The target is the DUF2059 domain-containing protein from Comamonadaceae.

Target sequence: MRRTTAWTFFFAATLAFGQSEDSALKMVKALRLGDNLAGLTYQIAKTTTTFKIVETTLNPQKADELLKAEMALVLPKYREQWNANLAQAWAPLMTAAEFDSVASDKQQSPFAGKFVSLQDKAGAAMKVNSEPLLKTVLKEVLSGVFEKATPKK

Starting nanobody (VHH), numbered sequentially along the chain: QVQLQESGGGLVQAGGSLRLSCAASRSLSSINNVNWYRQPPGMQRELVATIISSGGTFYADSVKGRFTISRDRARNTVYLQMNSLKPEDTGVYYCNAEGLSSSSMEYGSYWGQGTQVTVSS

Structure prediction before any mutation:
């Protein structure tokens, strides 16, 4: 009884969550919410000692161009996972039907107000679930910029 | 939060060597880079050396060829080997680690308390 009940309940909960997450992912893609990876990576990278070394070694213009070029090489590899993480952050906040409505009708959706009111909660969840991915992205971008600006002797 | 503990400073005669250590409270794999700074008496703090997560290194011109930065990932420790020391190398040496905060996706900068290096003529 305990093992059968736990198995059935766990399986049903997993299916229900997966459907909401799929709709959340459609909304994330439709609204292009994942485009913020580039802005966030760029803003943080510019504050690092690694980038300051690159600016001193080259000059600010060339360092900025190199950073943007390196981001163009690196970020596409992580875009899918970044969108999936956003979908996970949103999934518990709205129903599949509400996600589908916002994805389709955007600002015209009857749930647009609800979407806006939940952005801070989704953002907080995203910070928790996506810190490892952002660490990986930053590490790869900054390492590439550093190596290209400061060749080993 | 990353806590850093420097050690290995002291008094040494010109031409001598010292090895500074910077032990981190958590894995260096979560840190983008580790830097050594120094503050000479009456002067501003200056960057001495950097090691990034991929192993790339950078040295200030004044120490290039004399100082070597390295790391031991198993011990979560970064070293600064200082050879051919000069009186102008005298100062407080600080370890600095940078990386994302685990709680907020904010880029953090963490400092040790510093270790004194004095090079006598």
């Amino acid at each position: 009884m305990r093992r059968t009940t736990a198995w059935t309940f766990f399986f049903a909960a997993t299916l229900a969550f997966g459907q909401s997450e799929d709709s959340a992912l459609k909304m994330v893609k439709a609204l292009r919410l994942g485009d913020n990876l580039a802005g966030l990576t760029y803003q943080i990278a510019k504050t690092t000692t690694t980038f300051k070394i690159v600016e001193t070694t080259l000059n600010p213009q060339k360092a900025d161009e190199l950073l943007k070029a390196e981001m163009a090489l690196v970020l596409p590899k992580y875009r899918e996972q970044w969108n999936a993480n956003l979908a996970q952050a949103w999934a518990p906040l709205m129903t599949a039907a509400e996600f589908d409505s916002v994805a389709s009708d955007k600002q015209q959706s009857p749930f647009a107000g609800k979407f806006v009111s939940l952005q801070d909660k989704a953002g907080a969840a995203m910070k928790v679930n996506s810190e490892p991915l952002l660490k990986t992205v930053l590490k790869e971008v900054l390492s590439g910029v550093f190596e290209k600006a400061t060749p080993k002797k | 939060q990353v806590q850093l503990q420097e050690s290995g400073g002291g008094l040494v005669q010109a031409g001598g060597s010292l090895r500074l250590s910077c032990a981190a409270s958590r894995s260096l794999s979560s840190i983008n880079n580790v830097n050594w700074y120094r503050q000479p008496p009456g002067m501003q703090r200056e960057l001495v050396a950097t090691i990034i997560s991929s192993g790339g290194t950078f040295y200030a011109d004044s120490v290039k060829g004399r100082f070597t930065i390295s790391r031991d990932r198993a011990r979560n420790t970064v070293y600064l080997q200082m050879n051919s020391l000069k009186p102008e190398d005298t100062g407080v040496y600080y370890c600095n680690a940078e990386g994302l905060s685990s709680s907020s996706m904010e880029y953090g900068s963490y400092w040790g308390q510093g270790t004194q290096v004095t090079v006598s003529s």

All structures and outcomes here come from computation, and none has been measured.

The first design makes the binder mutations S53->G, T57->I, F58->V and L100->F, and is predicted to bind far worse than the start, which remains the reference. Originally, binder F58 lies against target I53 and F146, S53 against target K139, and L100 against target L134, K135 and L138. The variant has no reliable pose, and the four effects cannot be separated.

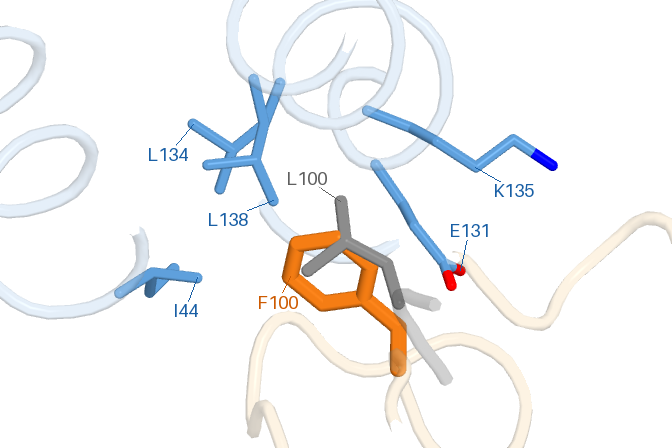
Binder L100->F near target L134, K135 and L138, with the old side chain gray, the new one orange and target residues blue. In every panel, a dashed line is a polar contact in that particular model; the text follows the consensus of the predictions, so the two can differ.

Combining S30->E, I52->F, T57->N and E98->A is expected to reduce affinity sharply. In the reference, binder I52 meets target S143 and F146, while E98 in CDR3 hydrogen-bonds to both the backbone and side chain of target T49. Alanine cannot supply those bonds, which is one possible reason the model finds no convincing complex.

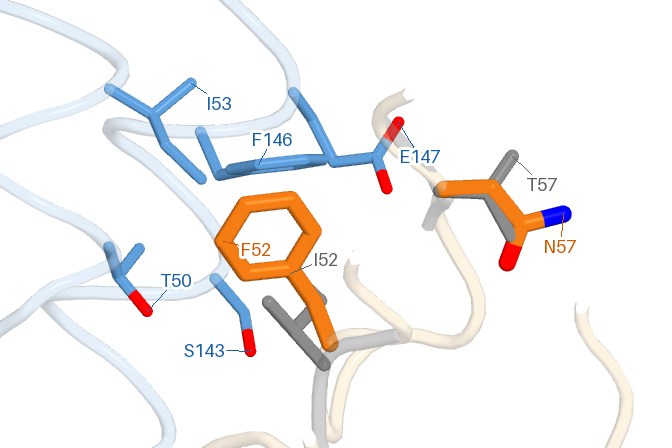
Binder I52->F and T57->N, laid onto the reference pose near target S143, F146 and E147.

S101->R, in CDR3, is predicted to be helpful, and this design becomes the reference. Serine and arginine both only graze target E131. A positive charge near that glutamate may be favorable, but no salt bridge appears, and the contacts do not explain the gain.

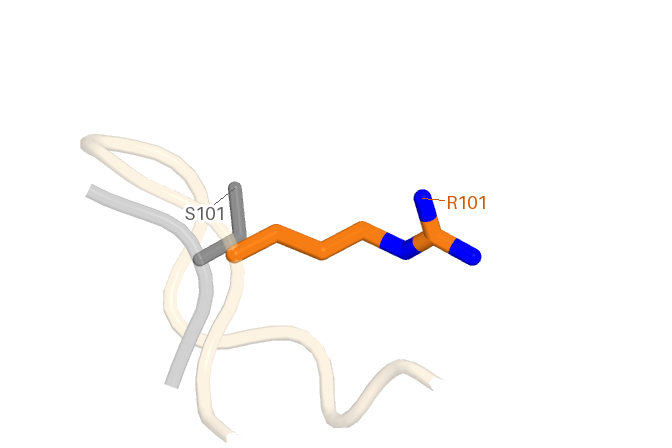
Binder S101->R, with no target residue close enough to be drawn.

With N33->I in CDR1, the nanobody is much less likely to bind, by the model. The asparagine lightly touches target T49 and T50, whereas isoleucine brushes only the latter. A polar amide may suit these threonines better than a branched hydrocarbon does.

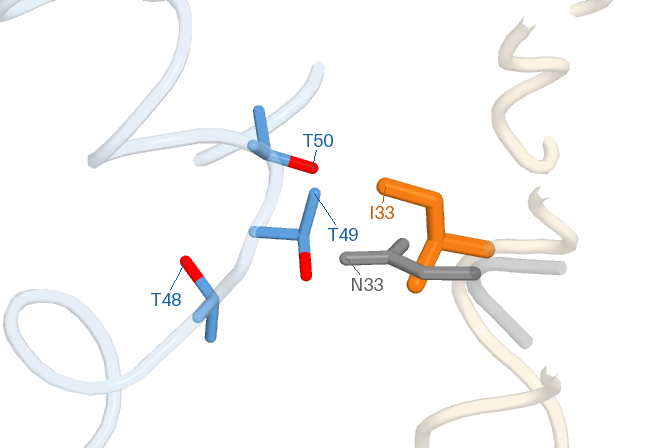
Binder N33->I beside target T48, T49 and T50.

A design carrying S30->T, I52->L, G56->N and F58->H is predicted to bind worse. Binder position 30 loosens its contact with target K135, while L52 and H58 keep their predecessors' partners. Binder N56 adds packing against target F146 and a hydrogen bond to target E147. These additions may be outweighed by placing the more polar histidine against nonpolar target I53 and F146, or by losing glycine's flexibility.

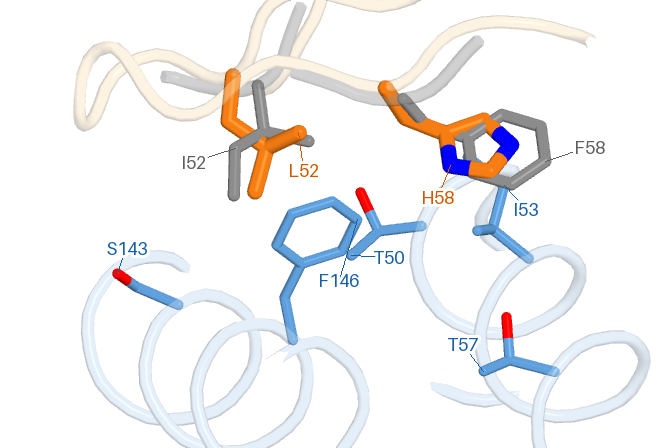
Binder F58->H and I52->L near target T50, I53 and F146.

M105->S is predicted to be harmful. This CDR3 methionine reaches target W82, K127, S130 and L134, whereas serine contacts only target L40. The partly hydrophobic site appears to need more nonpolar surface than serine offers.

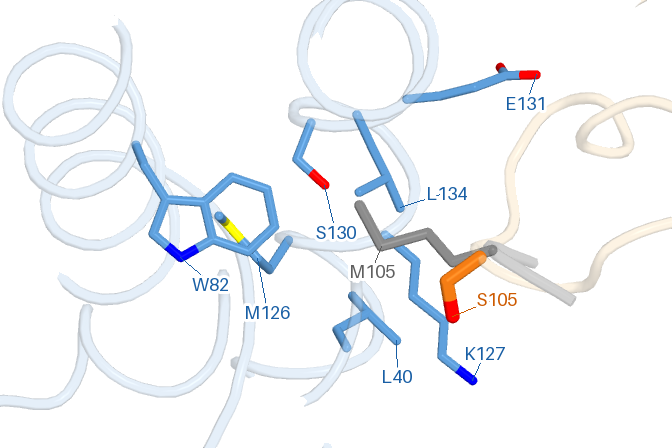
Binder M105->S among target L40, W82, K127, S130 and L134.

Together, S54->W, G56->V, F58->Q and S103->N are expected to reduce affinity greatly. Of the replaced residues, only F58 makes substantial contact, with target I53 and F146. Losing its ring or crowding CDR2 with larger side chains could be responsible, but no dependable pose emerges to tell which.

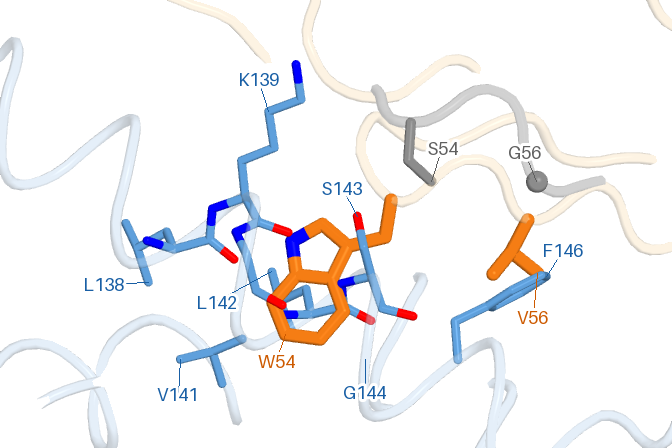
Binder S54->W and G56->V, superimposed on the reference pose near target K139, S143 and F146.

Pairing N35->I with Y107->S makes binding far less likely, by the model. In the reference, binder N35 rests on target T49, and Y107 covers target I44 and T48. The variant cannot be placed with confidence. Serine would cover much less surface than tyrosine, though either mutation may contribute.

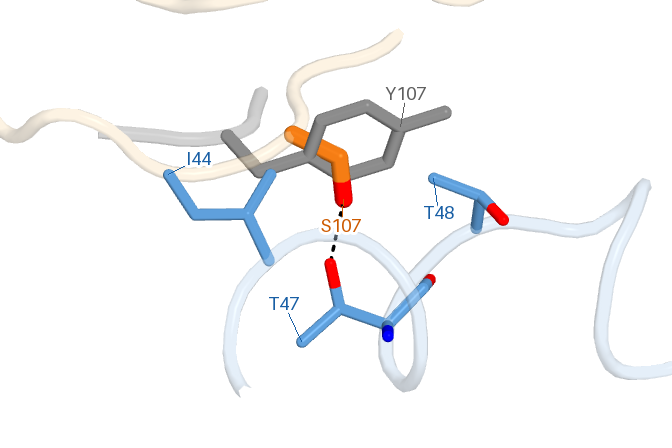
Binder Y107->S beside target I44, T47 and T48.

The set S29->D, T57->Y, L100->F and Y107->I is predicted to be harmful. Binder D29 gains a backbone hydrogen bond with target K139, Y57 makes only glancing contacts, and I107 retains target I44 and T48. Binder F100 exchanges target L134 for L138, and the unmutated M105 loses target W82 and S130. The cost may therefore lie in disturbed packing along CDR3.

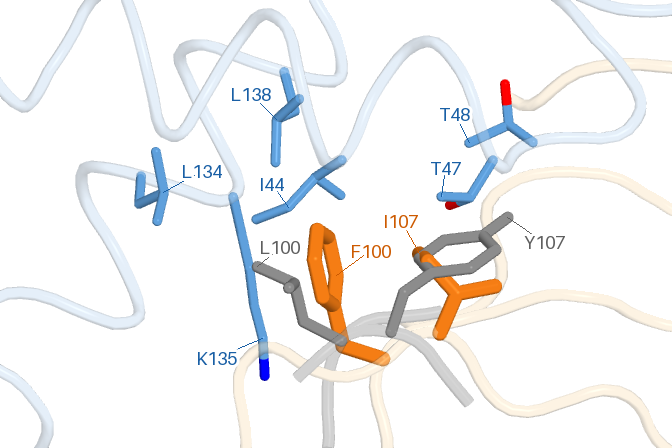
Binder L100->F and Y107->I near target I44, T48, L134, K135 and L138.

The design with G56->I alone is predicted to bind much worse. Glycine scarcely reaches target F146, while isoleucine presses against both F146 and E147. Added contact does not explain a loss; perhaps this part of CDR2 needs glycine's small size or backbone freedom.

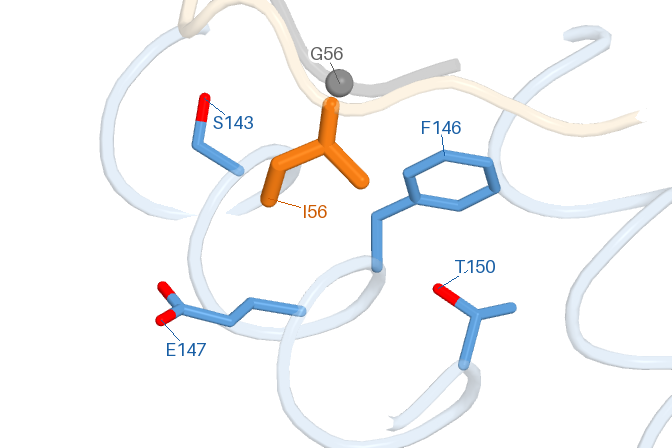
Binder G56->I beside target F146 and E147.

S30->H with M105->L is expected to reduce affinity. Histidine preserves the contact with target K135. Leucine keeps target K127 and L134 but gives up W82 and S130, suggesting that binder position 105 needs reach as well as hydrophobicity.

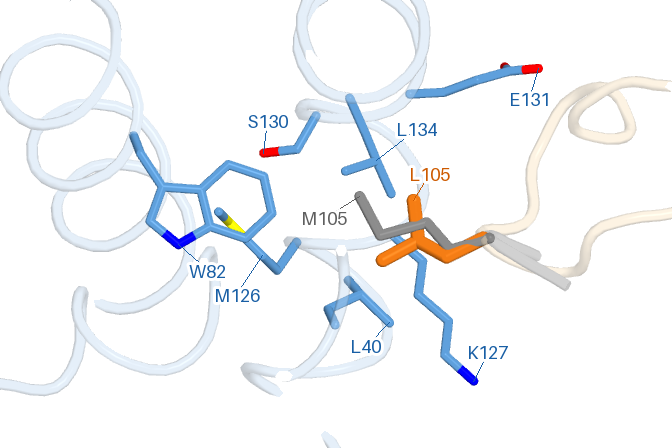
Binder M105->L among target W82, K127, S130 and L134.

The mutation L100->R is predicted to be very harmful. Leucine sits against target L134 and K135, and with arginine the model settles on no credible pose. A positive charge is probably ill suited to a spot between a nonpolar side chain and a lysine.

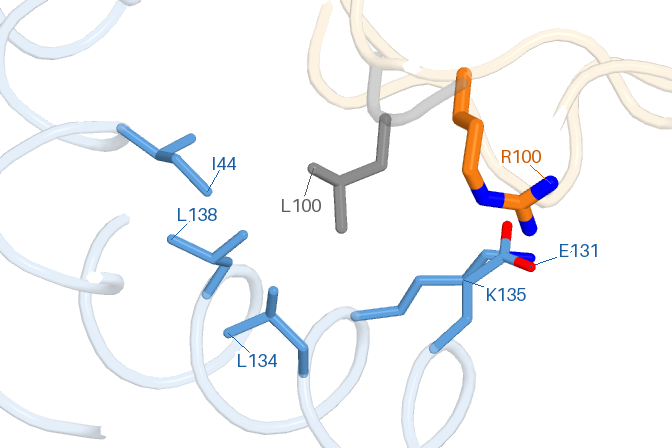
Binder L100->R, laid onto the reference pose near target L134, K135 and L138.

F58->L leaves the nanobody far less likely to bind, by the model. The phenylalanine spans target I53 and F146, and the leucine variant has no well-defined placement. Since leucine is also hydrophobic, the size and flat face of the ring seem to matter.

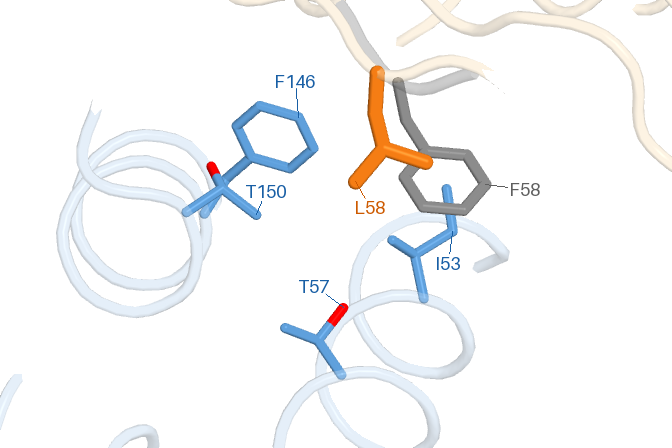
Binder F58->L beside target I53 and F146.

S103->G with M105->F is expected to enhance affinity greatly, and both join R101 in the new reference. Binder F105 retains methionine's contacts with target W82, K127, S130 and L134, and adds L40, M126 and E131. Binder position 103 still only skims the target. Better filling of the site by a broad ring is the likeliest explanation, although glycine may also help the loop adjust, and neither mutation is tested alone.

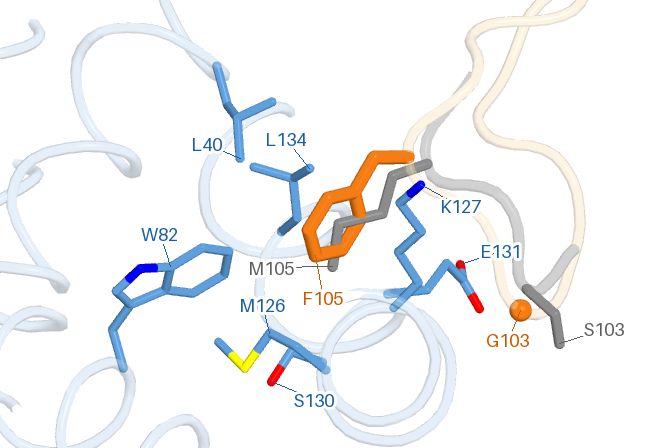
Binder M105->F and S103->G with target L40, W82, M126, K127 and L134.

I52->L is predicted to be harmless but brings no gain, so the reference keeps isoleucine. Both isomers contact target T50 and F146, suggesting some tolerance for the shape of this aliphatic side chain.

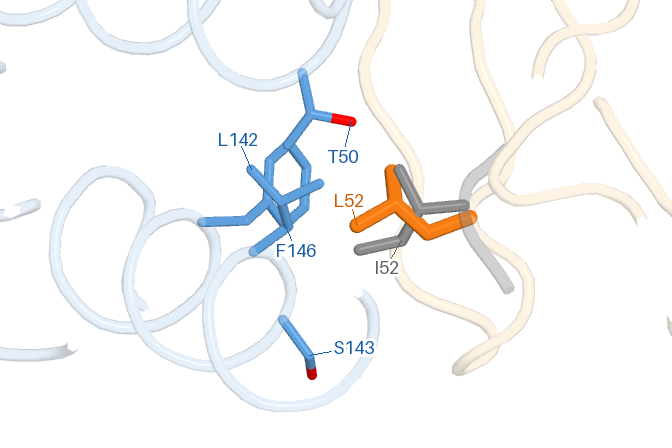
Binder I52->L near target T50 and F146.

With S53->D and S104->T, predicted binding is about the same, and the pair is not carried forward. Binder D53 adds a salt bridge to target K139, while position 104 stays at the fringe of target K127 and E131. The cost of drawing the charges out of water may cancel their attraction.

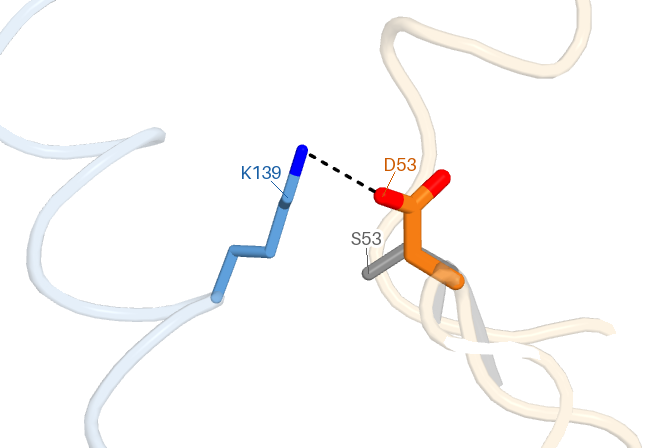
Binder S53->D beside target K139.

N32->I is expected to leave affinity essentially unchanged, and the reference stands. Faint contacts with target T50, L138, K139 and L142 give way to firmer packing against K139, and binder N33 gains a hydrogen bond to target T50. These changes bring no evident net benefit.

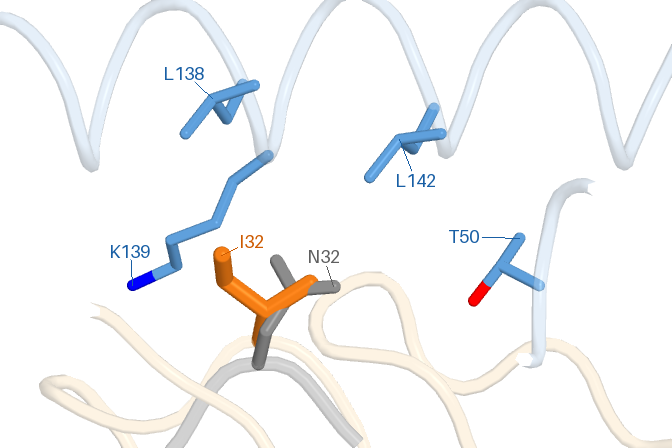
Binder N32->I near target T50, L138, K139 and L142.

A design combining I31->F, T57->L, F58->Y and S104->T is predicted to bind better and becomes the reference. Binder Y58 keeps an aromatic ring against target I53 and F146, while F31, L57 and T104 touch the target only lightly. Binder N33 again gains a hydrogen bond to target T50, but that bond also appears with N32->I without improvement. The contacts single out no one cause.

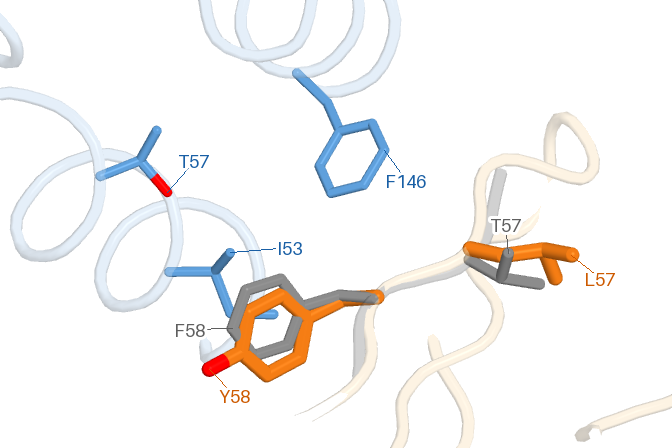
Binder F58->Y and T57->L near target I53 and F146.

This is the best design overall, predicted to bind far better than the start and with a confidently modelled interface. It carries I31->F, T57->L, F58->Y, S101->R, S103->G, S104->T and M105->F.

Final sequence: QVQLQESGGGLVQAGGSLRLSCAASRSLSSFNNVNWYRQPPGMQRELVATIISSGGLYYADSVKGRFTISRDRARNTVYLQMNSLKPEDTGVYYCNAEGLRSGTFEYGSYWGQGTQVTVSS

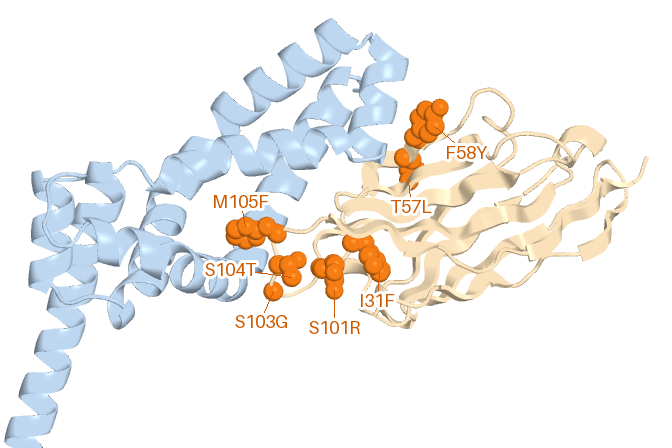
The whole final complex, with the target pale blue, the binder pale orange and side chains that differ from the start as orange spheres.

On this largely helical target surface, the predictions favor a binder with well-fitted nonpolar side chains: phenylalanine at 105 against target L40, W82, M126 and L134; phenylalanine or tyrosine at 58 against target I53 and F146; leucine at 100 against target L134 and K135; and isoleucine or leucine at 52. They also favor binder N33, G56 and R101. The best design retains binder N35 and E98 at target T49, and Y107 at target I44 and T48, although these positions are tested only in combinations.

The predictions argue against serine or leucine at binder position 105, a nonaromatic residue at 58, arginine at 100, bulk at 56 and isoleucine at 33. They favor preserving and extending the main hydrophobic contacts, while an extra hydrogen bond or salt bridge nearby does not reliably help.